Antibody variants against 6,7-dimethyl-8-ribityllumazine synthase

Our target was 6,7-dimethyl-8-ribityllumazine synthase: MVLMVNLGFVIAEFNRDITYMMEKVAEEHAEFLGATVKYKIVVPGVFDMPLAVKKLLEKDDVDAVVTIGCVIEGETEHDEIVVHNAARKIADLALQYDKPVTLGISGPGMTRLQAQERVDYGKRAVEAAVKMVKRLKALEE

The starting antibody Fv, numbered sequentially along each chain, was: VH: QVQLVQSGAEVKKPGSSVKVSCKASGYTFNDYIISWVRQAPGQGLEWIGGILVKPGVTNYNAKFQGRVTITVDKSTTTAYMELSSLRSEDTAVYFCARDIFDVPIDGMDVWGQGTTVTVSS VL: DIQMTQSPSSLSASVGDRVTITCKASQSIYSQLAWYQQKPGKAPKFLIYAASSLQSGVPDRFSGSGSGTDFTLTISSLQPEDFATYFCQQSDSYPLTFGQGTKLEIK

Predicted starting complex, target first:
């Protein structure tokens, strides 16, 4: 292992039975890629992610942040608005802190069965985060 | 000298399993990924999966998920790949390789000599 | 999965020729591309990483170029030991995937 990448995880408690599985699959993939999950913050839902993302991005020993969440169709009246607002704010935070933040959020518009079949979204977000850190580092050379 | 030495050729029947070993020497075994790649006769190369040795964490090509198990024995600096439920299309040469995942180098820099696995009735 | 397509599938060339082999990815892999050389009955040998950087011990008649989806391996003056099959491999995302290979034969 020759590349060290430090990740922060922000995980939604809403639909925790699914987000727990997403988290474990994501954490295993991070370990495979030689990354360290330095910090984890569990937040009530996807709407609550931006503040936690900001706090992790402020840490000097965090290279990227991975978000893990699940929003199932029909569980809230505004599930699409919640996801879009969080994603937009998270993208702004990535630019503000000059560090990758990736979205491991299943939904909106998924049934519970579809979300259960998509636990790999967390894994994909970790892979994207590690690749972004490597690519940005290569630019500085 | 960095070296990967694999176990010998195997002839197997359909439905059985094969376990190939890959003995590493000349470097710090725990610091790298070992990847497994196969090559059917006259064909190209196909990544099967890999293991980051230190934590023992695996990643498999979905094509082989459920049939492949990659493990390591750190005390003997040996990696293993076991493929079950063998079919004739699994006939191939199986390679292990040290897989570097770092900046600036990213690639399989040292390969074992290959292990021929033949699956026939 | 990212598909890697090499061309040509095979070619014949003479010692001293300049040879070019191309590799195309189905989506951008930035510069995350490696080249390998394989002789019959042998394991692949690592030639080039990061699309254009030569691995230690590789002769400078080998060169690589490209980024995004289109990549090229060039041998500037072919030597007898260069007759082999060449593979590209992307390392941008898992699963890792290889081109189908280009067989370079002596004419």
């Amino acid at each position: 292992m020759v590349l060290m990448v430090n990740l922060g995880f922000v995980i939604a408690e809403f639909n925790r039975d699914i987000t727990y599985m997403m988290e474990k699959v994501a954490e295993e993939h991070a370990e495979f890629l030689g990354a360290t999950v330095k910090y984890k913050i569990v937040v009530p839902g996807v709407f609550d992610m931006p503040l936690a993302v900001k706090k992790l991005l402020e840490k000097d020993d965090v290279d990227a942040v991975v978000t893990i969440g699940c929003v199932i169709e029909g569980e809230t009246e505004h599930d699409e608005i919640v996801v879009h607002n969080a994603a937009r704010k998270i993208a702004d935070l990535a630019l503000q802190y000059d560090k990758p933040v990736t979205l491991g959020i299943s939904g909106p518009g998924m049934t519970r069965l579809q979300a259960q079949e998509r636990v790999d979204y967390g894994k994909r977000a970790v892979e994207a985060a590690v690749k972004m850190v490597k690519r940005l580092k290569a630019l500085e050379e | 000298q960095v070296q990967l030495v694999q176990s010998g050729a195997e002839v197997k029947k359909p439905g059985s399993s094969v376990k190939v070993s890959c003995k590493a020497s000349g470097y710090t075994f725990n610091d790298y990924i070992i990847s497994w790649v196969r090559q059917a006769p006259g064909q190209g190369l196909e990544w099967i999966g890999g293991i980051l040795v230190k934590p023992g964490v695996t990643n498999y090509n979905a094509k082989f998920q459920g049939r492949v198990t990659i493990t390591v024995d750190k005390s003997t600096t040996t990696a293993y790949m076991e493929l079950s439920s063998l079919r004739s299309e699994d006939t191939a040469v199986y390679f292990c390789a040290r897989d570097i995942f770092d900046v600036p180098i990213d690639g399989m820099d040292v390969w074992g000599q290959g292990t021929t696995v033949t699956v026939s009735s | 999965d990212i598909q890697m397509t090499q061309s040509p599938s095979s070619l014949s060339a003479s010692v001293g020729d300049r040879v070019t082999i191309t590799c195309k990815a189905s989506q951008s892999i930035y510069s995350q591309l490696a080249w390998y050389q394989q002789k019959p009955g042998k394991a692949p040998k690592f030639l080039i990483y990061a699309a254009s950087s030569l691995q230690s011990g590789v002769p400078d008649r080998f060169s690589g170029s490209g980024s995004g989806t289109d990549f090229t391996l060039t041998i500037s003056s072919l030597q007898p030991e260069d007759f082999a099959t060449y593979f590209c491999q992307q390392s941008d995302s898992y699963p890792l995937t290889f081109g189908q290979g280009t067989k370079l034969e002596i004419k």

Every structure and outcome here was predicted by a model, and none was tested in an experiment.

1. When heavy-chain p.Val57Trp was introduced into the starting design, our first running best, predicted binding declined sharply. Val57, in CDR-H2, had rested against Glu28, Glu31 and Phe32 on a target helix. With tryptophan, the antibody could not be placed reliably, so we can only infer that the large ring was too much for a spot that suited valine.

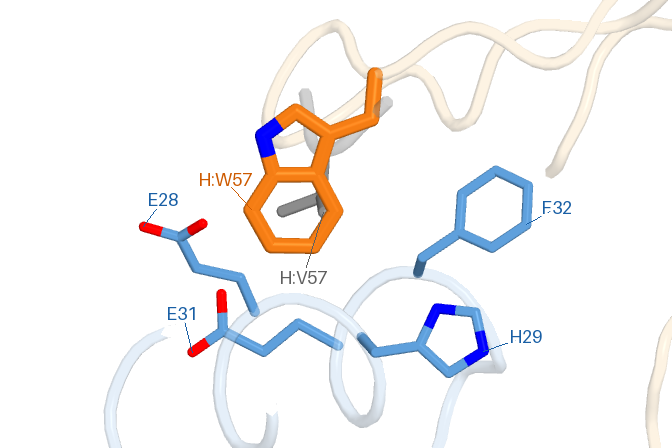
Heavy-chain p.Val57Trp, with the old side chain in gray, the new one in orange, and target Glu28, His29, Glu31 and Phe32 in blue. Here and below, any dashes link polar atoms that lie close in one sampled model; only those that persist from model to model count as bonds in the text.

2. As long as light-chain p.Ser93Gly was included, the binder was expected to underperform the running best. Ser93, in CDR-L3, had only grazed target Glu127 and Lys131, and the variant gave no trustworthy complex. Such faint contacts explained little, although glycine may have made the loop too flexible.

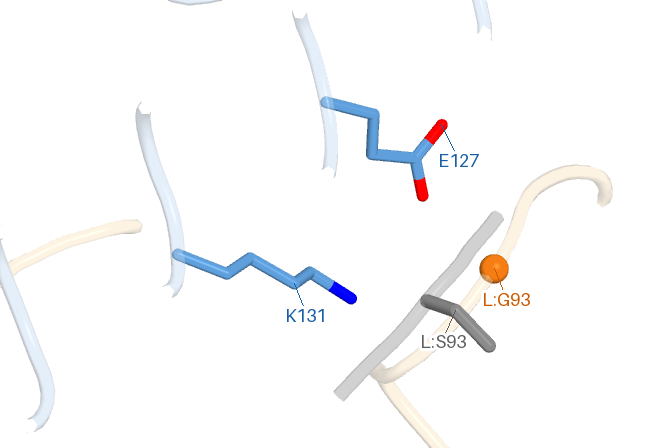
Light-chain p.Ser93Gly beside target Glu127 and Lys131.

3. In the calculations, heavy-chain p.Val103Glu appeared to compromise binding. Val103, in CDR-H3, had leaned on target Lys134. You might expect glutamate to pair with that lysine, but no dependable arrangement emerged. Much of a lysine side chain is hydrocarbon, and perhaps valine was the better partner for that part.

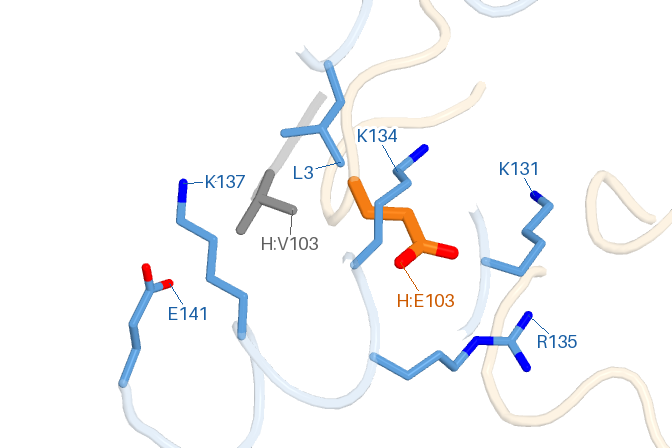
Heavy-chain p.Val103Glu with target residues including Lys134, Arg135 and Lys137.

4. In simulations of the complex, the heavy-chain p.Asn59Tyr variant bound far less favorably than the running best. Asn59, in CDR-H2, had sat against target Phe32. Aromatic rings can stack, given room, but here the binding geometry became uncertain. Crowding was a plausible cause.

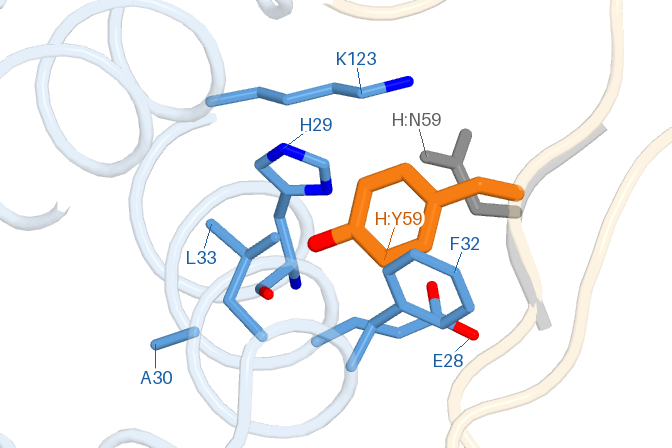
Heavy-chain p.Asn59Tyr, laid onto the earlier design's pose, near target His29, Phe32, Leu33 and Lys123.

5. The heavy-chain p.Val57Tyr variant, modelled with the target, was seemingly a weaker binder. Valine's fit against target Glu28, Glu31 and Phe32 again gave way to an unreliable placement. Tyrosine cost less than tryptophan had, and both results suggested limited room. The starting design remained the running best.

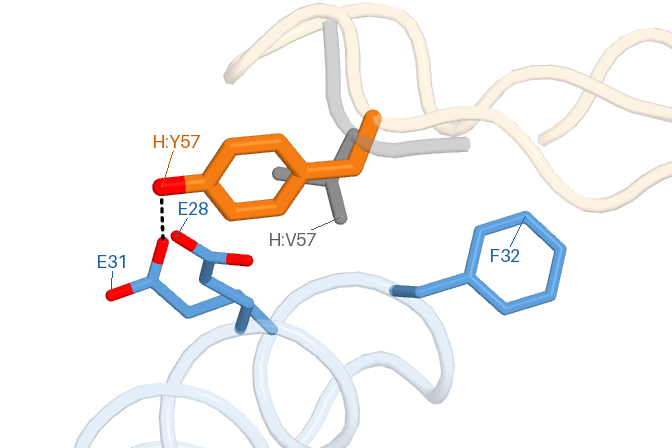
Heavy-chain p.Val57Tyr beside target Glu28, Glu31 and Phe32.

6. With the running best as the baseline, heavy-chain p.Asp102Ser raised predicted affinity. Asp102, in CDR-H3, had pressed against target Val2 and Leu3. Serine only brushed target Met1, Leu3 and Lys134, while heavy-chain Leu52 gained contact with target Val2. Holding a charge against nonpolar residues is costly, so a small neutral side chain may have relieved that penalty. This mutation was carried forward.

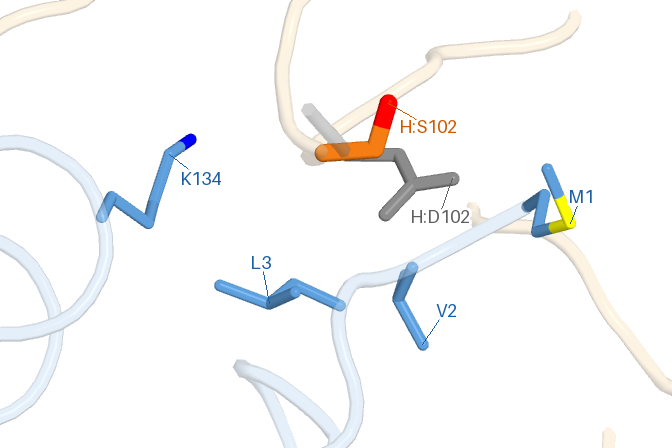
Heavy-chain p.Asp102Ser with target Met1, Val2, Leu3 and Lys134.

7. When heavy-chain p.Leu52Asn was introduced into the running best, predicted binding improved greatly. Leu52, in CDR-H2, had lain against target Val2 and Phe32. Asparagine kept the Phe32 contact and hydrogen-bonded to the target backbone at Glu31 and Phe32. Heavy-chain Asp31 also gained a backbone-to-backbone hydrogen bond with target Val2. The amide probably satisfied polar groups that leucine, though similar in shape, could not. This variant became the running best.

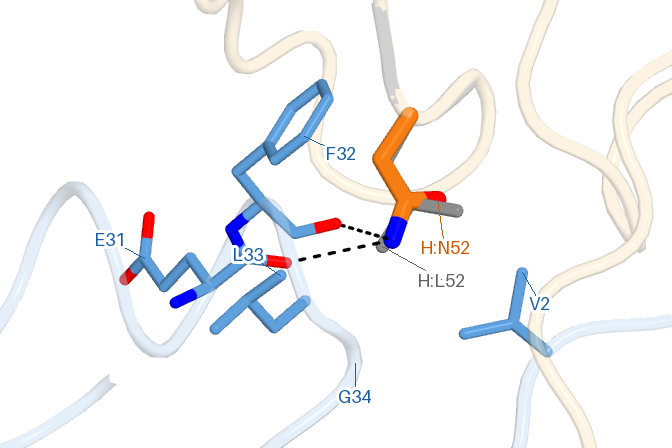
Heavy-chain p.Leu52Asn with target Val2 and the stretch from Glu31 to Gly34.

8. With heavy-chain p.Ile33Val and light-chain p.Ser93Glu both included, the binder was expected to fall far short of the running best. In CDR-H1, Ile33 had contacted target Val2 and Phe32, whereas valine reached only Phe32. In CDR-L3, serine by now hydrogen-bonded to target Lys131, and glutamate made a salt bridge instead. Meanwhile, heavy-chain Phe101 lost its backbone bond to target Met1 and its packing against Val130 and Lys134. Those losses may have outweighed the salt bridge, but neither mutation could be blamed alone.

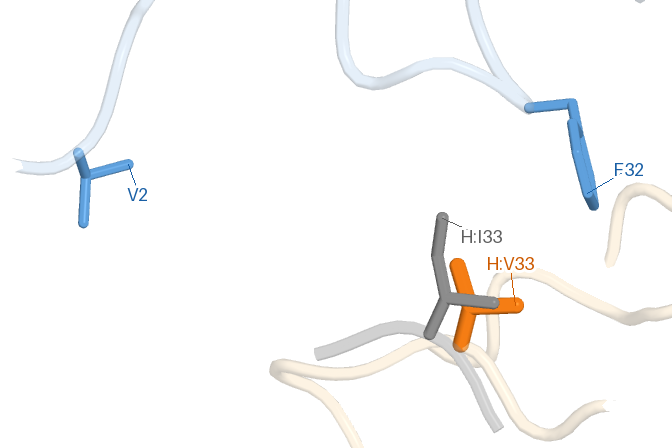
Heavy-chain p.Ile33Val beside target Val2 and Phe32.

9. In the calculations, heavy-chain p.Asp99Glu together with light-chain p.Gln32Asp appeared to boost binding. Asp99, in CDR-H3, had made no lasting contact, and glutamate just reached target Met1. In CDR-L1, Gln32 had skimmed target Lys134, whereas aspartate formed a salt bridge with target Arg135. Light-chain Ser93 lost its hydrogen bond to target Lys131. An added acid plausibly suited this basic helix, though the mutations were never tried separately. Both were carried forward.

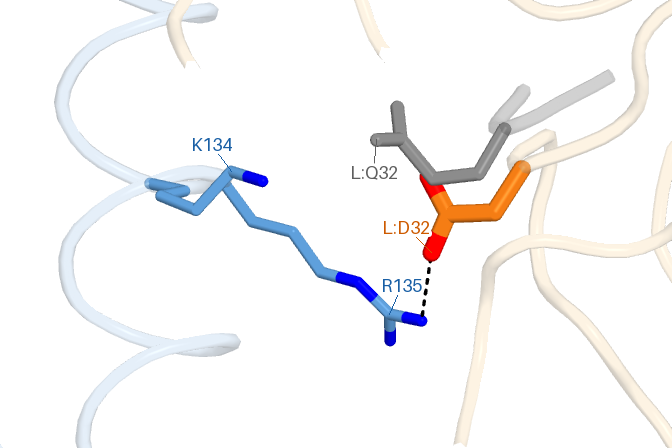
Light-chain p.Gln32Asp beside target Lys134 and Arg135.

10. In simulations, the heavy-chain p.Ile100Pro variant bound far less favorably than the running best. Ile100, in CDR-H3, had lightly touched target Met1, and proline held no stable contact. Heavy-chain Asn59 gained a hydrogen bond to target Lys123, but heavy-chain Asp31, Tyr32 and Ile33 all let go of the target's Met1–Val2 segment. Proline restricts the backbone, and it may have distorted the loops around that segment.

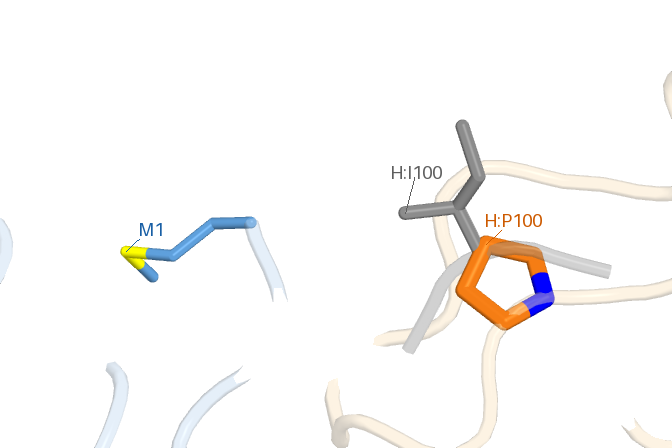
Heavy-chain p.Ile100Pro near target Met1.

11. Modelled in the complex, the heavy-chain p.Phe101Trp variant seemed a weaker binder. Phe101, in CDR-H3, had nestled against target Leu33, Val130 and Lys134, its backbone bonded to that of target Met1 and Leu3. Tryptophan kept all of this except the Val130 contact, and heavy-chain Val103 lost touch with target Lys137. The larger ring presumably seated less well.

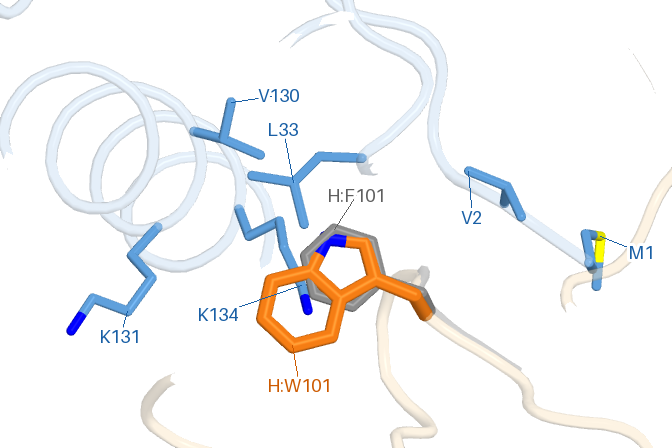
Heavy-chain p.Phe101Trp with target residues including Leu33, Val130, Lys131 and Lys134.

12. Against the running best, heavy-chain p.Phe101Trp combined with light-chain p.Tyr30Ser lowered predicted affinity. Tryptophan again kept the backbone bonds and lost target Val130. In CDR-L1, Tyr30 had lain against target Arg135, which serine scarcely reached. Since tryptophan alone had already been unfavorable, we can say only that serine did not rescue it.

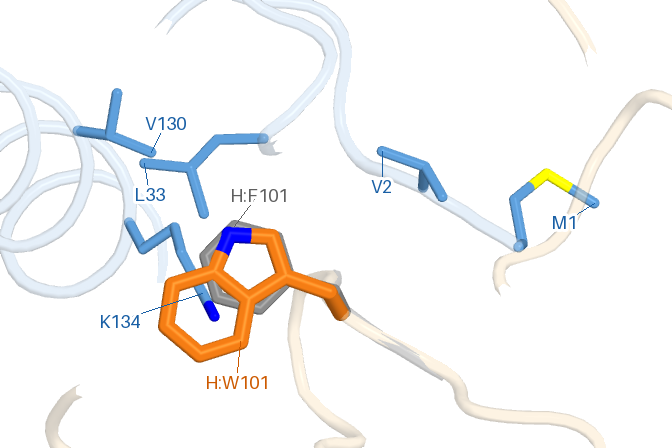
Heavy-chain p.Phe101Trp in the double variant, with target Met1, Val2, Leu33, Val130 and Lys134.

13. When light-chain p.Tyr94Val was introduced, computed binding declined steeply. Tyr94, in CDR-L3, had packed against target Phe32 and Leu33. Valine kept the backbone hydrogen bond to target Glu127 but lost that packing, and light-chain Asp92 lost its salt bridge to target Lys131. New heavy-chain contacts with target His29, Lys131 and Lys134 did not compensate, suggesting that the ring's reach to the hydrophobic patch mattered.

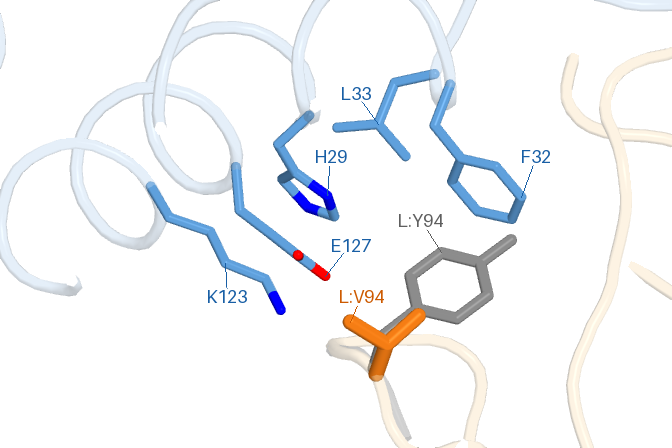
Light-chain p.Tyr94Val with target residues including Phe32, Leu33 and Glu127.

14. As long as heavy-chain p.Ile51Pro was included, the binder was expected to trail the running best by a wide margin. Ile51 had made only glancing contact with target Phe32, and the variant could not be positioned with confidence. That contact hardly explained the loss. Proline may instead have disturbed the CDR-H2 backbone next to heavy-chain Asn52.

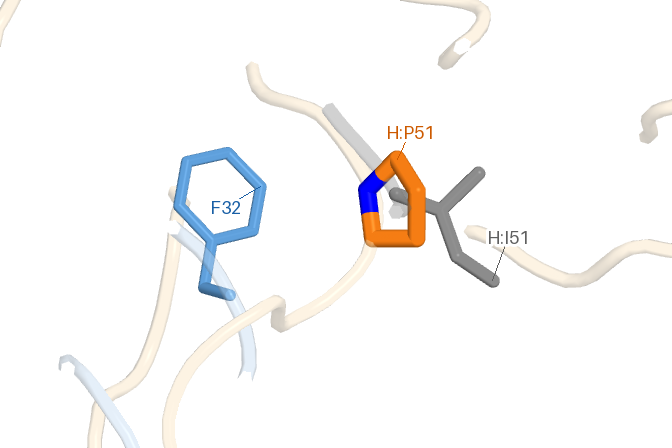
Heavy-chain p.Ile51Pro, laid onto the earlier design's pose, near target Phe32.

15. In the calculations, light-chain p.Ile29Val appeared to be neutral. Either side chain at this CDR-L1 position merely grazed target Arg135. Target Lys131 traded its salt bridge with light-chain Asp92 for bridges with light-chain Asp32 and heavy-chain Asp106, and gained contact with heavy-chain Phe101. The exchanges may have balanced out, and the mutation was not kept.

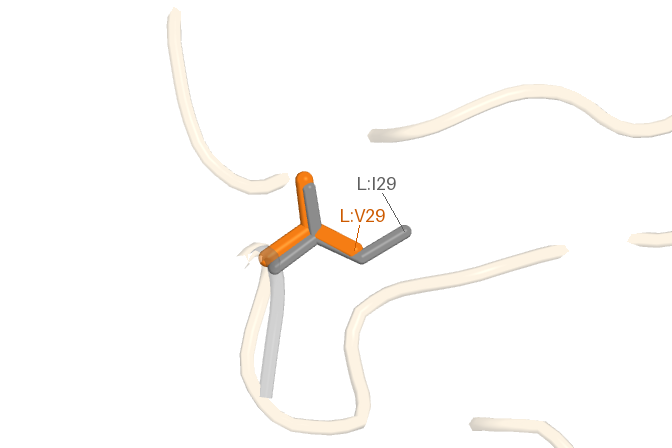
Light-chain p.Ile29Val, with no target residue close enough to be drawn.

16. In simulations, the light-chain p.Asp92Tyr variant bound far less favorably than the running best. Asp92, in CDR-L3, had formed salt bridges with target Lys131 and Arg135, and also held Lys131 through packing and a backbone hydrogen bond. Tyrosine only brushed target Glu127 and Lys131, and heavy-chain Val103 lost target Lys137. Light-chain Asp32 and heavy-chain Asp106 picked up target Lys131, but apparently could not replace an acid at this position.

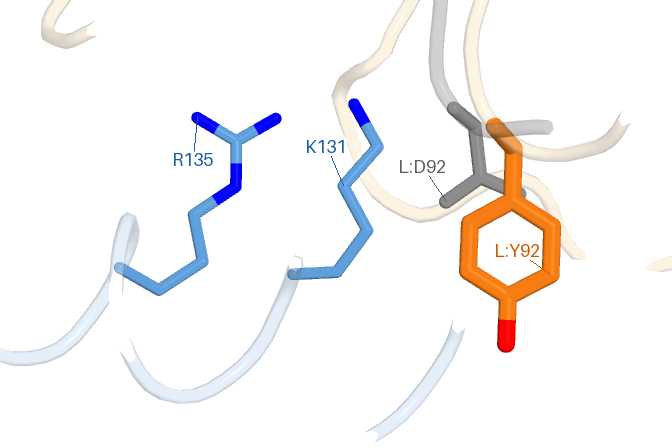
Light-chain p.Asp92Tyr beside target Lys131 and Arg135.

The best design overall was therefore variant 9, carrying heavy-chain p.Leu52Asn, p.Asp99Glu and p.Asp102Ser with light-chain p.Gln32Asp. It was predicted to bind far better than the start, and its interface was modelled with confidence.

Its sequence was: VH: QVQLVQSGAEVKKPGSSVKVSCKASGYTFNDYIISWVRQAPGQGLEWIGGINVKPGVTNYNAKFQGRVTITVDKSTTTAYMELSSLRSEDTAVYFCAREIFSVPIDGMDVWGQGTTVTVSS VL: DIQMTQSPSSLSASVGDRVTITCKASQSIYSDLAWYQQKPGKAPKFLIYAASSLQSGVPDRFSGSGSGTDFTLTISSLQPEDFATYFCQQSDSYPLTFGQGTKLEIK

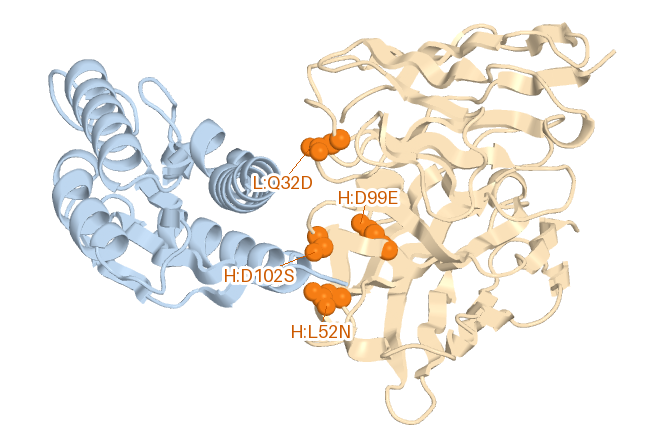
The whole final complex, with the target in pale blue, the binder in pale orange, and side chains that differ from the start as orange spheres.

So what did this target want from a binder? Around target Phe32 and Leu33, the predictions favored an aromatic ring at light-chain 94, compact side chains at heavy-chain 57 and 59, and an asparagine at heavy-chain 52 to bond with the target backbone. Along target Met1 to Leu3, they favored backbone pairing from heavy-chain Asp31 and Phe101, packing from heavy-chain Tyr32 and Ile33, and a small neutral residue at heavy-chain 102.

On the target helix bearing Lys131, Lys134 and Arg135, the favored design combined charge with packing. It placed acids at light-chain 92 and 32 and heavy-chain 106, alongside light-chain Tyr30 and nonpolar heavy-chain Phe101 and Val103.

The predictions argued against aromatic bulk at heavy-chain 57 and 59, tryptophan at heavy-chain 101, and acids at heavy-chain 102 and 103. They also disfavored giving up the acid at light-chain 92 or the ring at light-chain 94. Even where contact was faint, they favored leaving backbone flexibility alone, with no proline at heavy-chain 51 or 100 and no glycine at light-chain 93.